# Minibinder mutants against a Phenylobacterium transcription elongation factor

The target is a transcription elongation factor from Phenylobacterium, or possibly one domain of it.

Target sequence: MSPHSSLPSNPRVTVLDEEYAPLADIVCGSPRATPGLALLWNELSRATLVQAGRAPADVVRLGSAVEYTDLTRRESRRIRLVLPREARPPALEPVSGTIGAALLGLRPGDVFHWRAPSGELRSLQVDAVEPPLAPRISRPRQS

Starting binder sequence: QEYLEFSPEEFVEPFENLMSKFASLAKKKGDDPKTVKKKFKKNFDAGLKILETYFSDPEEVAEAKKAIRKIYERYVAKL

Folding the sequences together gives this model.
Amino acid sequence: MSPHSSLPSNPRVTVLDEEYAPLADIVCGSPRATPGLALLWNELSRATLVQAGRAPADVVRLGSAVEYTDLTRRESRRIRLVLPREARPPALEPVSGTIGAALLGLRPGDVFHWRAPSGELRSLQVDAVEPPLAPRISRPRQS
Amino acid sequence: QEYLEFSPEEFVEPFENLMSKFASLAKKKGDDPKTVKKKFKKNFDAGLKILETYFSDPEEVAEAKKAIRKIYERYVAKL
Repeated sequence: MSPHSSLPSNPRVTVLDEEYAPLADIVCGSPRATPGLALLWNELSRATLVQAGRAPADVVRLGSAVEYTDLTRRESRRIRLVLPREARPPALEPVSGTIGAALLGLRPGDVFHWRAPSGELRSLQVDAVEPPLAPRISRPRQS
Repeated sequence: QEYLEFSPEEFVEPFENLMSKFASLAKKKGDDPKTVKKKFKKNFDAGLKILETYFSDPEEVAEAKKAIRKIYERYVAKL
């Protein structure tokens, strides 16, 4: 057992299989590693991949609106999870940031733990998730 | 300084899990071997970058790099 394995147990994150490659491209295509990218990489490595038709509607994914409680700082926040280039903190949280990476693939009620670079234990709890708002009016029927 | 939850040698199993997920999705989609090899290489390069950036013990980093290279080569050989 390494010193880094003393964290409380984290839930397995759920990622839609068609969204996995774009998320992996964000991590693999970055010119430098950051704490959020390293966390995202680790979560993708452990993720359960599900087809879109079998995924719960309330799984945090790109475009989700998320209400969460920062258990470490005892604050509640509402954000939308977005691509890095779309980020406009505090409301539009990039999936490549530590908060965004920690939220990805969680469901309401899940608690996630990680260590900040300072060594501080950080924790958050997902309170509510709204799926991405994109309508399907322009989506071709590929069958 | 270390930003990850585990040591470099603990990184190896997560790396293999990622390789396995790429292989599984590629088989499901019917991707050709050249496309799959490119994705494997991108994942491998990302793994090397993370090891070099977040871990400081050069001997542990060198052993972890060797281990993920062997995994990468094994997956490529199966193509």

All structures and binding outcomes here are computed predictions, and none has been measured in an experiment.

## K21I

Introducing K21I into the binder leaves its predicted affinity for the target essentially unchanged. K21, in the binder's first helix, lies against target Y20, A47 and L49 and hydrogen bonds to the backbone of S45 and A47. Isoleucine keeps the contacts with Y20 and L49 but loses A47 and the hydrogen bonds. Its nonpolar contact may be enough to offset that loss. The starting design remains the template.

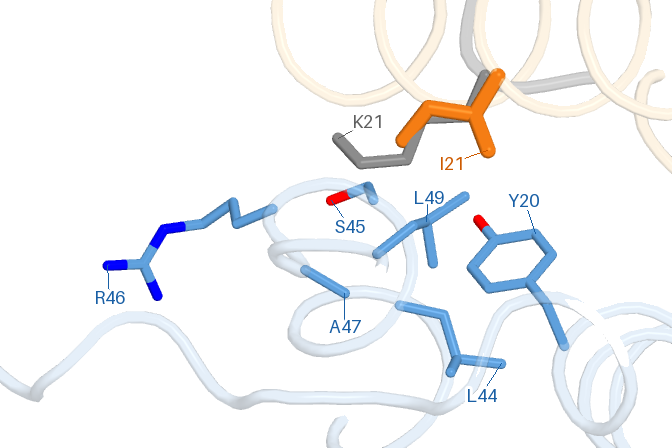
K21I beside target Y20, S45, A47 and L49, with the old side chain in gray, the new one in orange and target residues in blue. These views use one predicted model apiece and draw its polar contacts as dashes; the text follows the consensus of the predictions, so the two can differ.

## E5T

With E5T applied, binding to the target is presumably maintained. Position 5 is in the loop at the binder's N-terminus, and neither glutamate nor threonine holds a consistent contact with the target in this comparison. Removing the charge seems to matter little, and the template keeps E5.

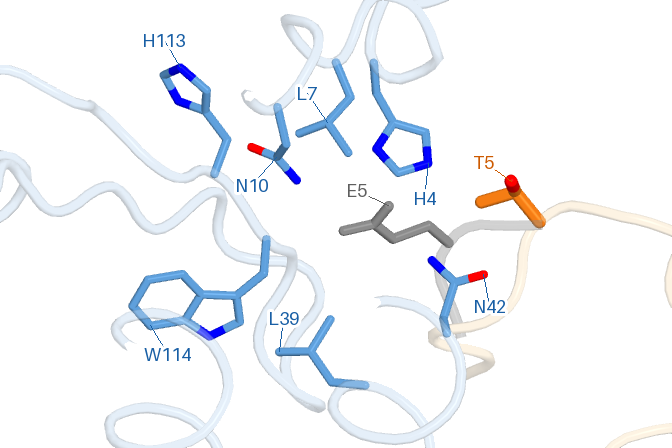
E5T with target H4, L7, N10 and W114.

## A46F

Compared with the template, the binder carrying A46F shows a large gain in predicted affinity. A46, in the binder's second helix, touches only target C28. The phenyl ring reaches V27, A33, L37 and W41 as well, and probably fills a hydrophobic pocket that a methyl group leaves mostly empty.

The surrounding contacts also adjust. Binder K39 takes over from K42 as the salt-bridge partner of target D25, while binder L18 loses target Y20 and binder T53 loses target A33. A46F is carried forward into the template.

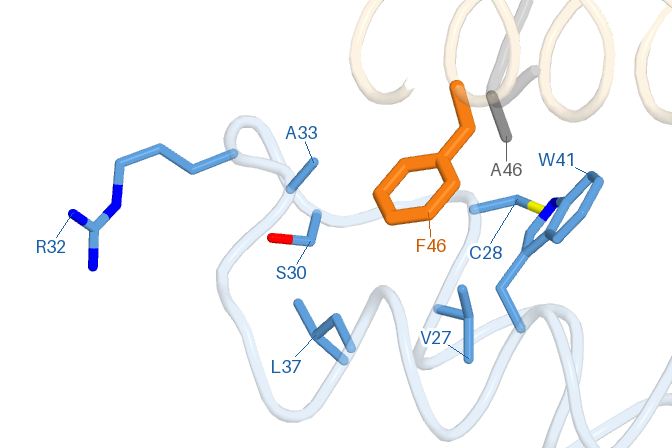
A46F among target V27, C28, A33, L37 and W41.

## F46R

Introducing F46R sharply lowers the predicted affinity. Arginine leaves the hydrophobic pocket, keeping only target C28 from that group, and instead lies along A21 and A24 and forms a salt bridge with D25. The whole binder shifts: its F15 loses target W41 and its E5 loses target R115, while new contacts appear, such as binder Y3 with target A33. A charged side chain is costly to bury, and the new pose apparently cannot make up for the vacated pocket. F46 stays.

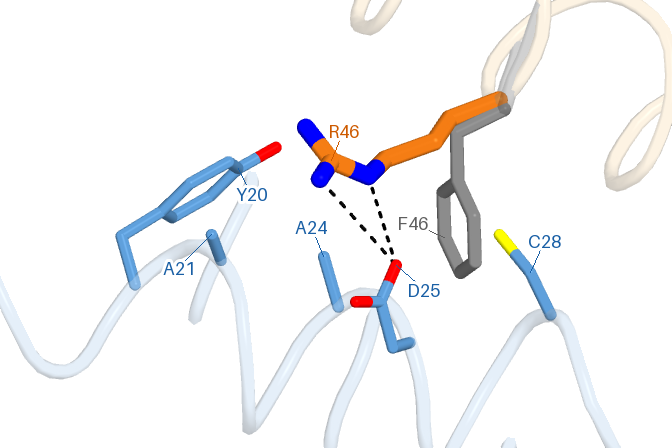
F46R with target Y20, A21, A24, D25 and C28, the old binder superimposed on the new pose.

## F46V

With F46V applied, binding is expected to be greatly reduced. The mutant cannot be placed reliably on the target, so there are no new contacts to interpret. Valine is hydrophobic but probably too short to span the pocket from target V27 to W41. Size is unlikely to be the whole explanation, since the starting design has a still smaller alanine here. The template keeps F46.

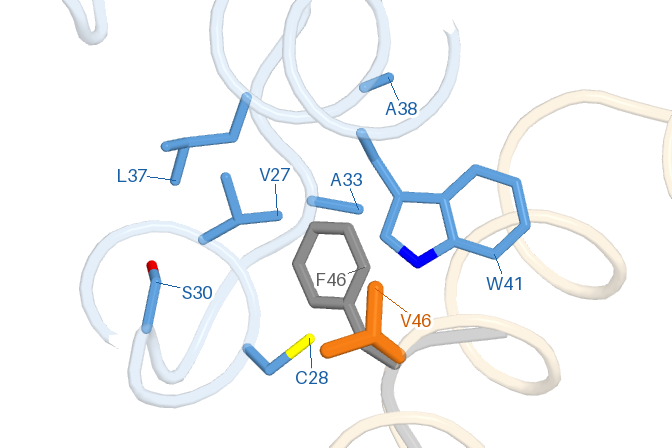
F46V near target V27, C28, A33, L37 and W41, the mutant superimposed on the template's pose.

## K21L

Relative to the template, the K21L mutant shows a loss of predicted affinity. Leucine retains only target Y20, giving up the lysine's contacts with A47 and L49 and its hydrogen bond to the S45 backbone. The salt bridge from binder K39 to target D25 also disappears, although binder L18 and F22 pick up target Y20 and C28, respectively.

Isoleucine was tolerated here without the hydrogen bonds, but it kept L49. That may be the difference, with the caveat that the two mutants come from different templates. K21 is retained.

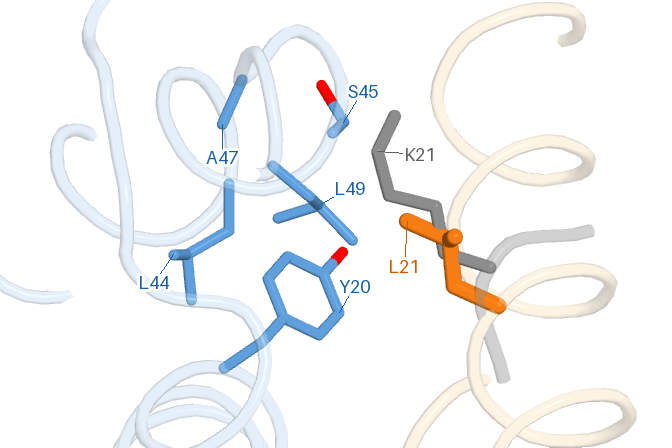
K21L beside target Y20, S45, A47 and L49.

## K39R

Introducing K39R raises the binder's predicted affinity. K39, in the second helix, forms a salt bridge with target D25. Arginine preserves it and adds contact with A21 on the same target helix, and binder L18 regains target Y20. The longer side chain and its flat guanidinium group plausibly allow it to pair with the carboxylate while also resting on the helix surface. The template now carries A46F+K39R.

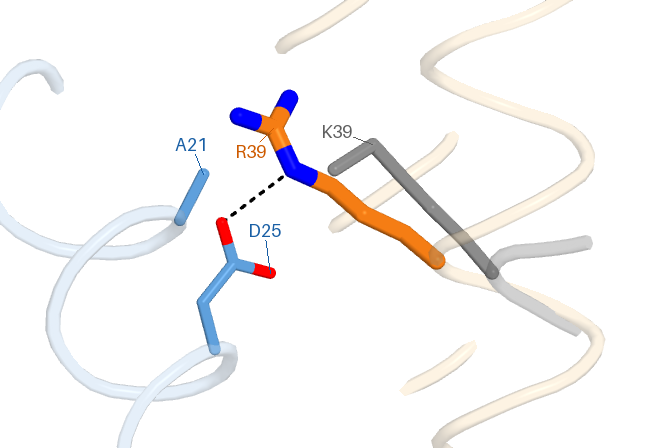
K39R with target A21 and D25.

## K42I

With K42I applied, binding is presumably weakened. K42, in the binder's second helix, only grazes target C28, and isoleucine makes firmer contact with it. The contacts therefore do not explain the result. One possibility is that a positive charge is useful near target D25, which K42 paired with in the starting design. The mutation is dropped.

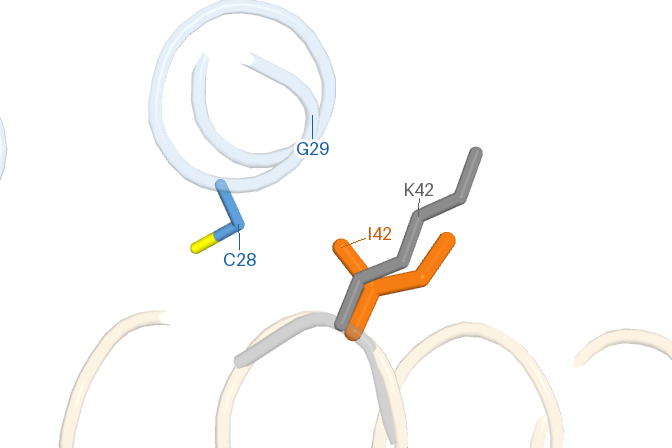
K42I next to target C28 and G29.

## F22K

Against the template, the binder carrying F22K shows a large loss of predicted affinity. F22, in the first helix, rests on target Y20 and A24, whereas lysine hardly reaches either. Binder P14 also loses target W41, and the salt bridge from binder R39 to target D25 breaks. A flexible, charged chain is probably a poor cover for this nonpolar patch, and the more distant losses suggest that the ring helps seat the binder as a whole. F22 stays.

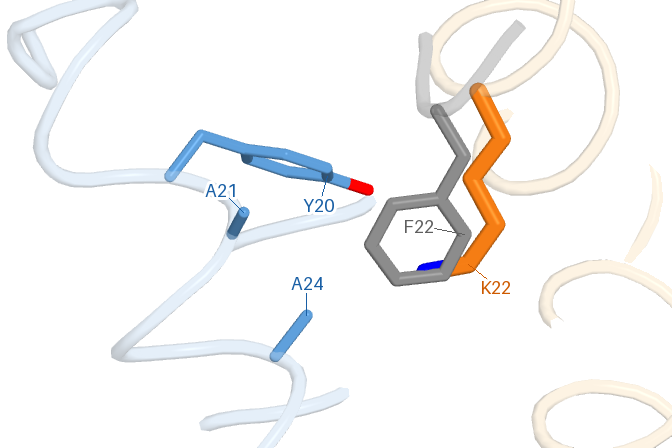
F22K facing target Y20, A21 and A24.

## N17F

Introducing N17F decreases the predicted affinity. N17, in the binder's first helix, touches target S45. Phenylalanine keeps that contact and adds R46, and binder F6 gains target N42, but binder F22 loses target Y20. A bulky ring on this polar stretch may be worth less than the hydrophobic contact that is lost nearby. The template keeps N17.

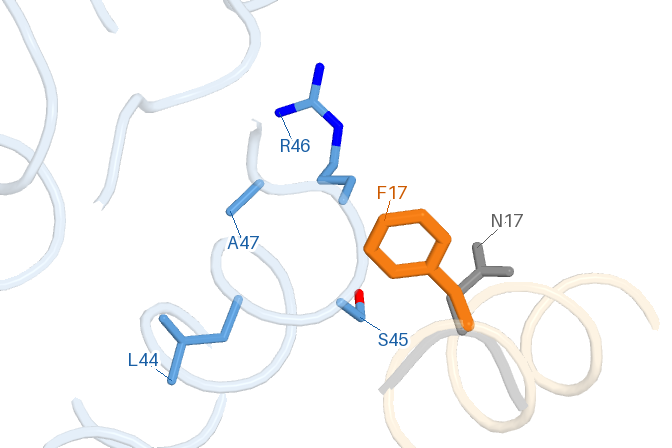
N17F alongside target S45, R46 and A47.

## F46Q

With F46Q applied, modelled binding is strongly reduced. Glutamine only brushes target V27, S30, R32, A33 and L37, and the ring's contacts with C28 and W41 are gone. Binder Y3 also loses target P35. The amide is uncharged and reasonably long, but it is polar and offers little of the broad nonpolar surface this pocket appears to favor. F46 is retained.

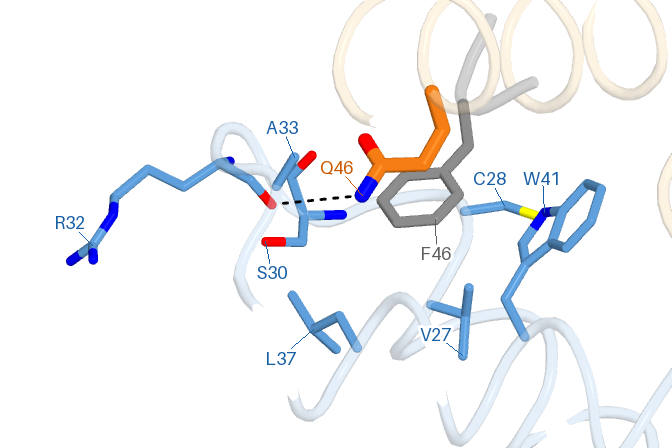
F46Q among target V27, C28, S30, R32, A33, L37 and W41.

## L18Y

Compared with the template, the L18Y mutant shows a drop in predicted affinity. L18, in the first helix, sits among target Y20, W41, L44 and S45. Tyrosine exchanges Y20 for A24 and keeps the rest, so the contacts alone give no clear reason for the drop. The larger ring and its hydroxyl may fit poorly in a space that already accommodates leucine. L18 stays.

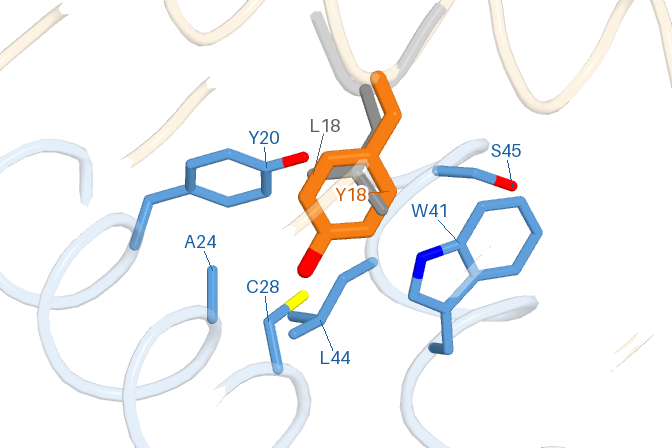
L18Y with target Y20, A24, W41, L44 and S45.

## F46Y

Introducing F46Y greatly decreases the predicted affinity. Tyrosine still contacts target V27, C28, A33 and W41, but it loses L37 and instead meets R32, hydrogen bonding to its backbone. Binder K49 gains a hydrogen bond to the backbone of target P31, while binder Y3 loses target P35 and A116.

The only chemical difference is a hydroxyl, which may draw the ring toward the target's loop and out of its best fit. The new hydrogen bonds do not appear to compensate, and the template keeps F46.

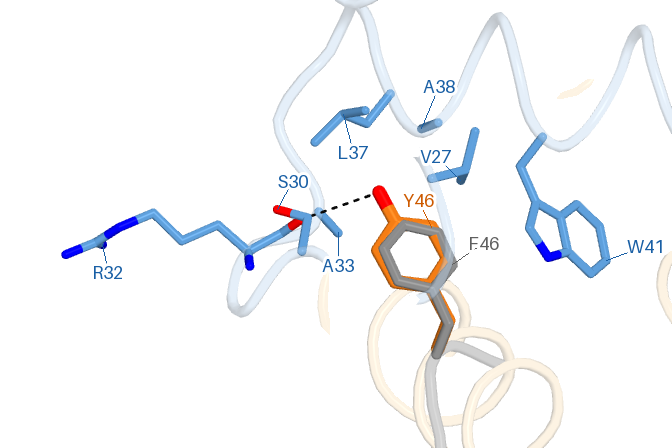
F46Y among target V27, R32, A33, L37 and W41.

## K49R

With K49R applied, binding is expected to stay about the same. K49, in the binder's second helix, lies against target P31 and hydrogen bonds to the S30 backbone. Arginine does both and adds a hydrogen bond to the C28 backbone. Either basic side chain seems to suit this site, and the added bond may bring little because it competes with water. K49 remains in the template.

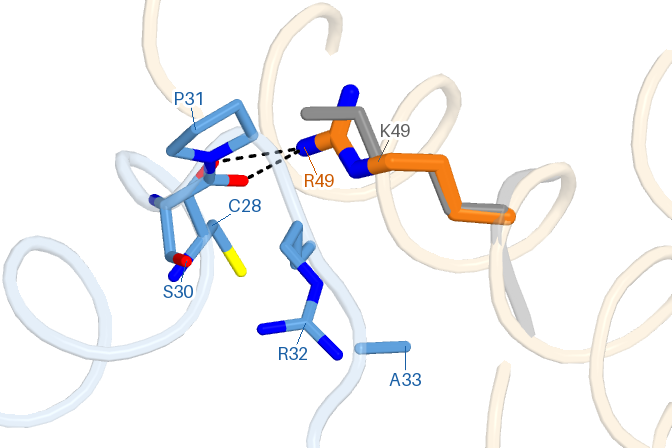
K49R beside target C28, S30 and P31.

## F11L

Relative to the template, the binder carrying F11L shows a gain in predicted affinity. Position 11 is in the first helix, and both side chains rest against target W41, so the contacts do not account for the gain. Leucine may fit the indole ring more comfortably, or better support the binder's helix. The template becomes A46F+K39R+F11L.

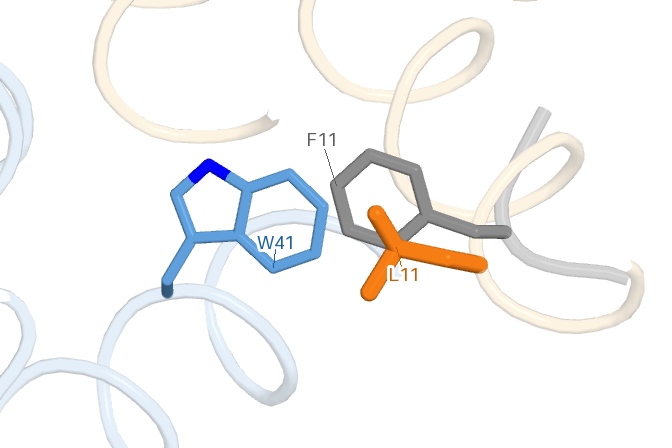
F11L against target W41.

## Y54F

Introducing Y54F leaves the predicted affinity about where it was. Y54, in the binder's second helix, touches target A33 and hydrogen bonds to its backbone. Phenylalanine cannot form that bond, but it extends its contacts from A33 to T34, P35 and A38. The wider nonpolar contact seems to be an even trade for the hydroxyl. The template keeps Y54.

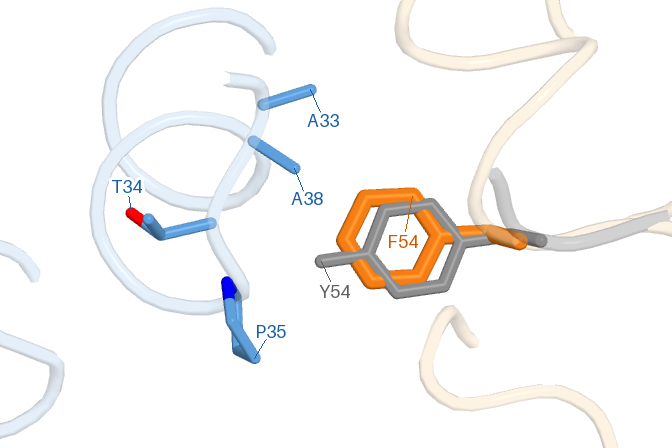
Y54F near target A33, T34, P35 and A38.

## Y3F

With Y3F applied, binding is presumably unchanged. Y3, in the binder's N-terminal loop, lies against target P117. Phenylalanine contacts target P35 and R115 instead, and binder E10 picks up target H4. This loop changes partners from one model to another, which suggests that it has no single preferred fit. Y3 stays.

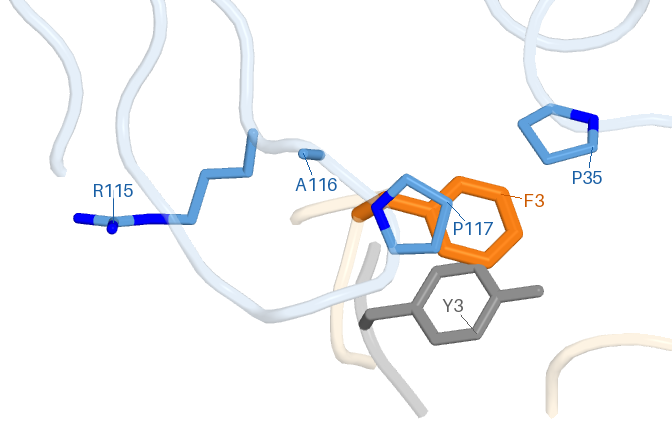
Y3F with target P35, R115, A116 and P117.

## L18I

Compared with the template, the L18I mutant shows no clear change in predicted affinity. Isoleucine keeps target W41 and S45 but loses Y20 and L44. Binder K21 moves its hydrogen bond from the backbone of target A47 to that of S45 and gains nonpolar contact with A47 and L49, while binder R39 loses its salt bridge to target D25. These changes apparently balance out.

Both isoleucine and tyrosine lose target Y20, so the earlier drop with tyrosine more likely reflects its bulk or polarity. The template keeps L18.

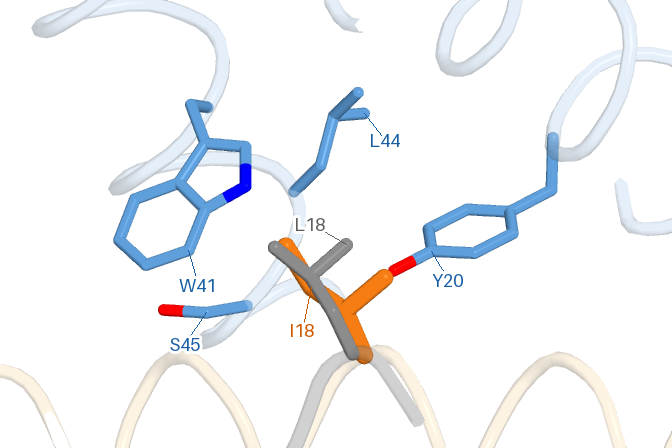
L18I with target Y20, W41, L44 and S45.

## Final design: A46F+K39R+F11L

The best design overall carries A46F+K39R+F11L. It is predicted to bind far better than the starting design, and its interface is modelled with confidence.

Final binder sequence: QEYLEFSPEELVEPFENLMSKFASLAKKKGDDPKTVKKRFKKNFDFGLKILETYFSDPEEVAEAKKAIRKIYERYVAKL

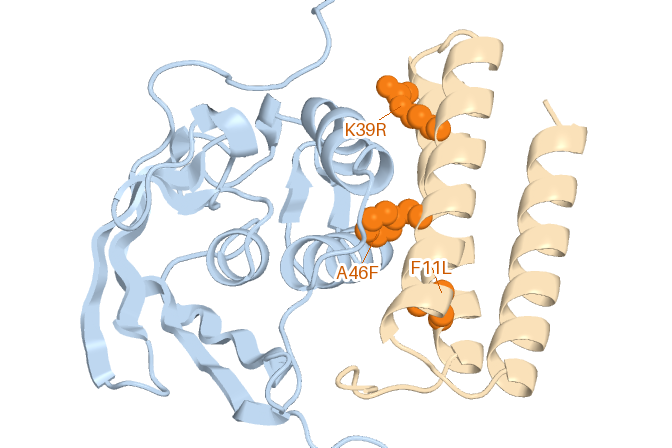
The final complex, with the target in pale blue, the binder in pale orange and the side chains of A46F+K39R+F11L as orange spheres.

## What the predictions favor for this target

The predictions favor a hydrophobic interface built around target W41 and Y20. Above all, they favor phenylalanine at binder position 46, in the pocket formed by target V27, C28, A33, L37 and W41. Alanine, valine, glutamine, arginine and even tyrosine all fare far worse there. Binder F22, over target Y20 and A24, is also important, and lysine should be avoided in its place.

Binder L11, P14, F15, L18 and I50 surround target W41. Medium-sized aliphatic side chains suit the positions tested: leucine is preferred to phenylalanine at 11, and leucine or isoleucine to tyrosine at 18.

Around this core, the predictions favor polar and basic residues. Arginine is preferred to lysine at binder position 39, opposite target D25, and either serves at 49, beside the target's S30 and P31. Binder position 21 accepts lysine or, in the starting design, isoleucine. Binder positions 3 and 54 take either tyrosine or phenylalanine, and position 5 shows no preference between glutamate and threonine.

Hydrophobic replacements of the polar residues call for caution, as N17F, K21L and K42I each lower predicted affinity. Added contacts and hydrogen bonds are no guarantee of a gain, and are best avoided where they disturb the fit of binder F46 or F22.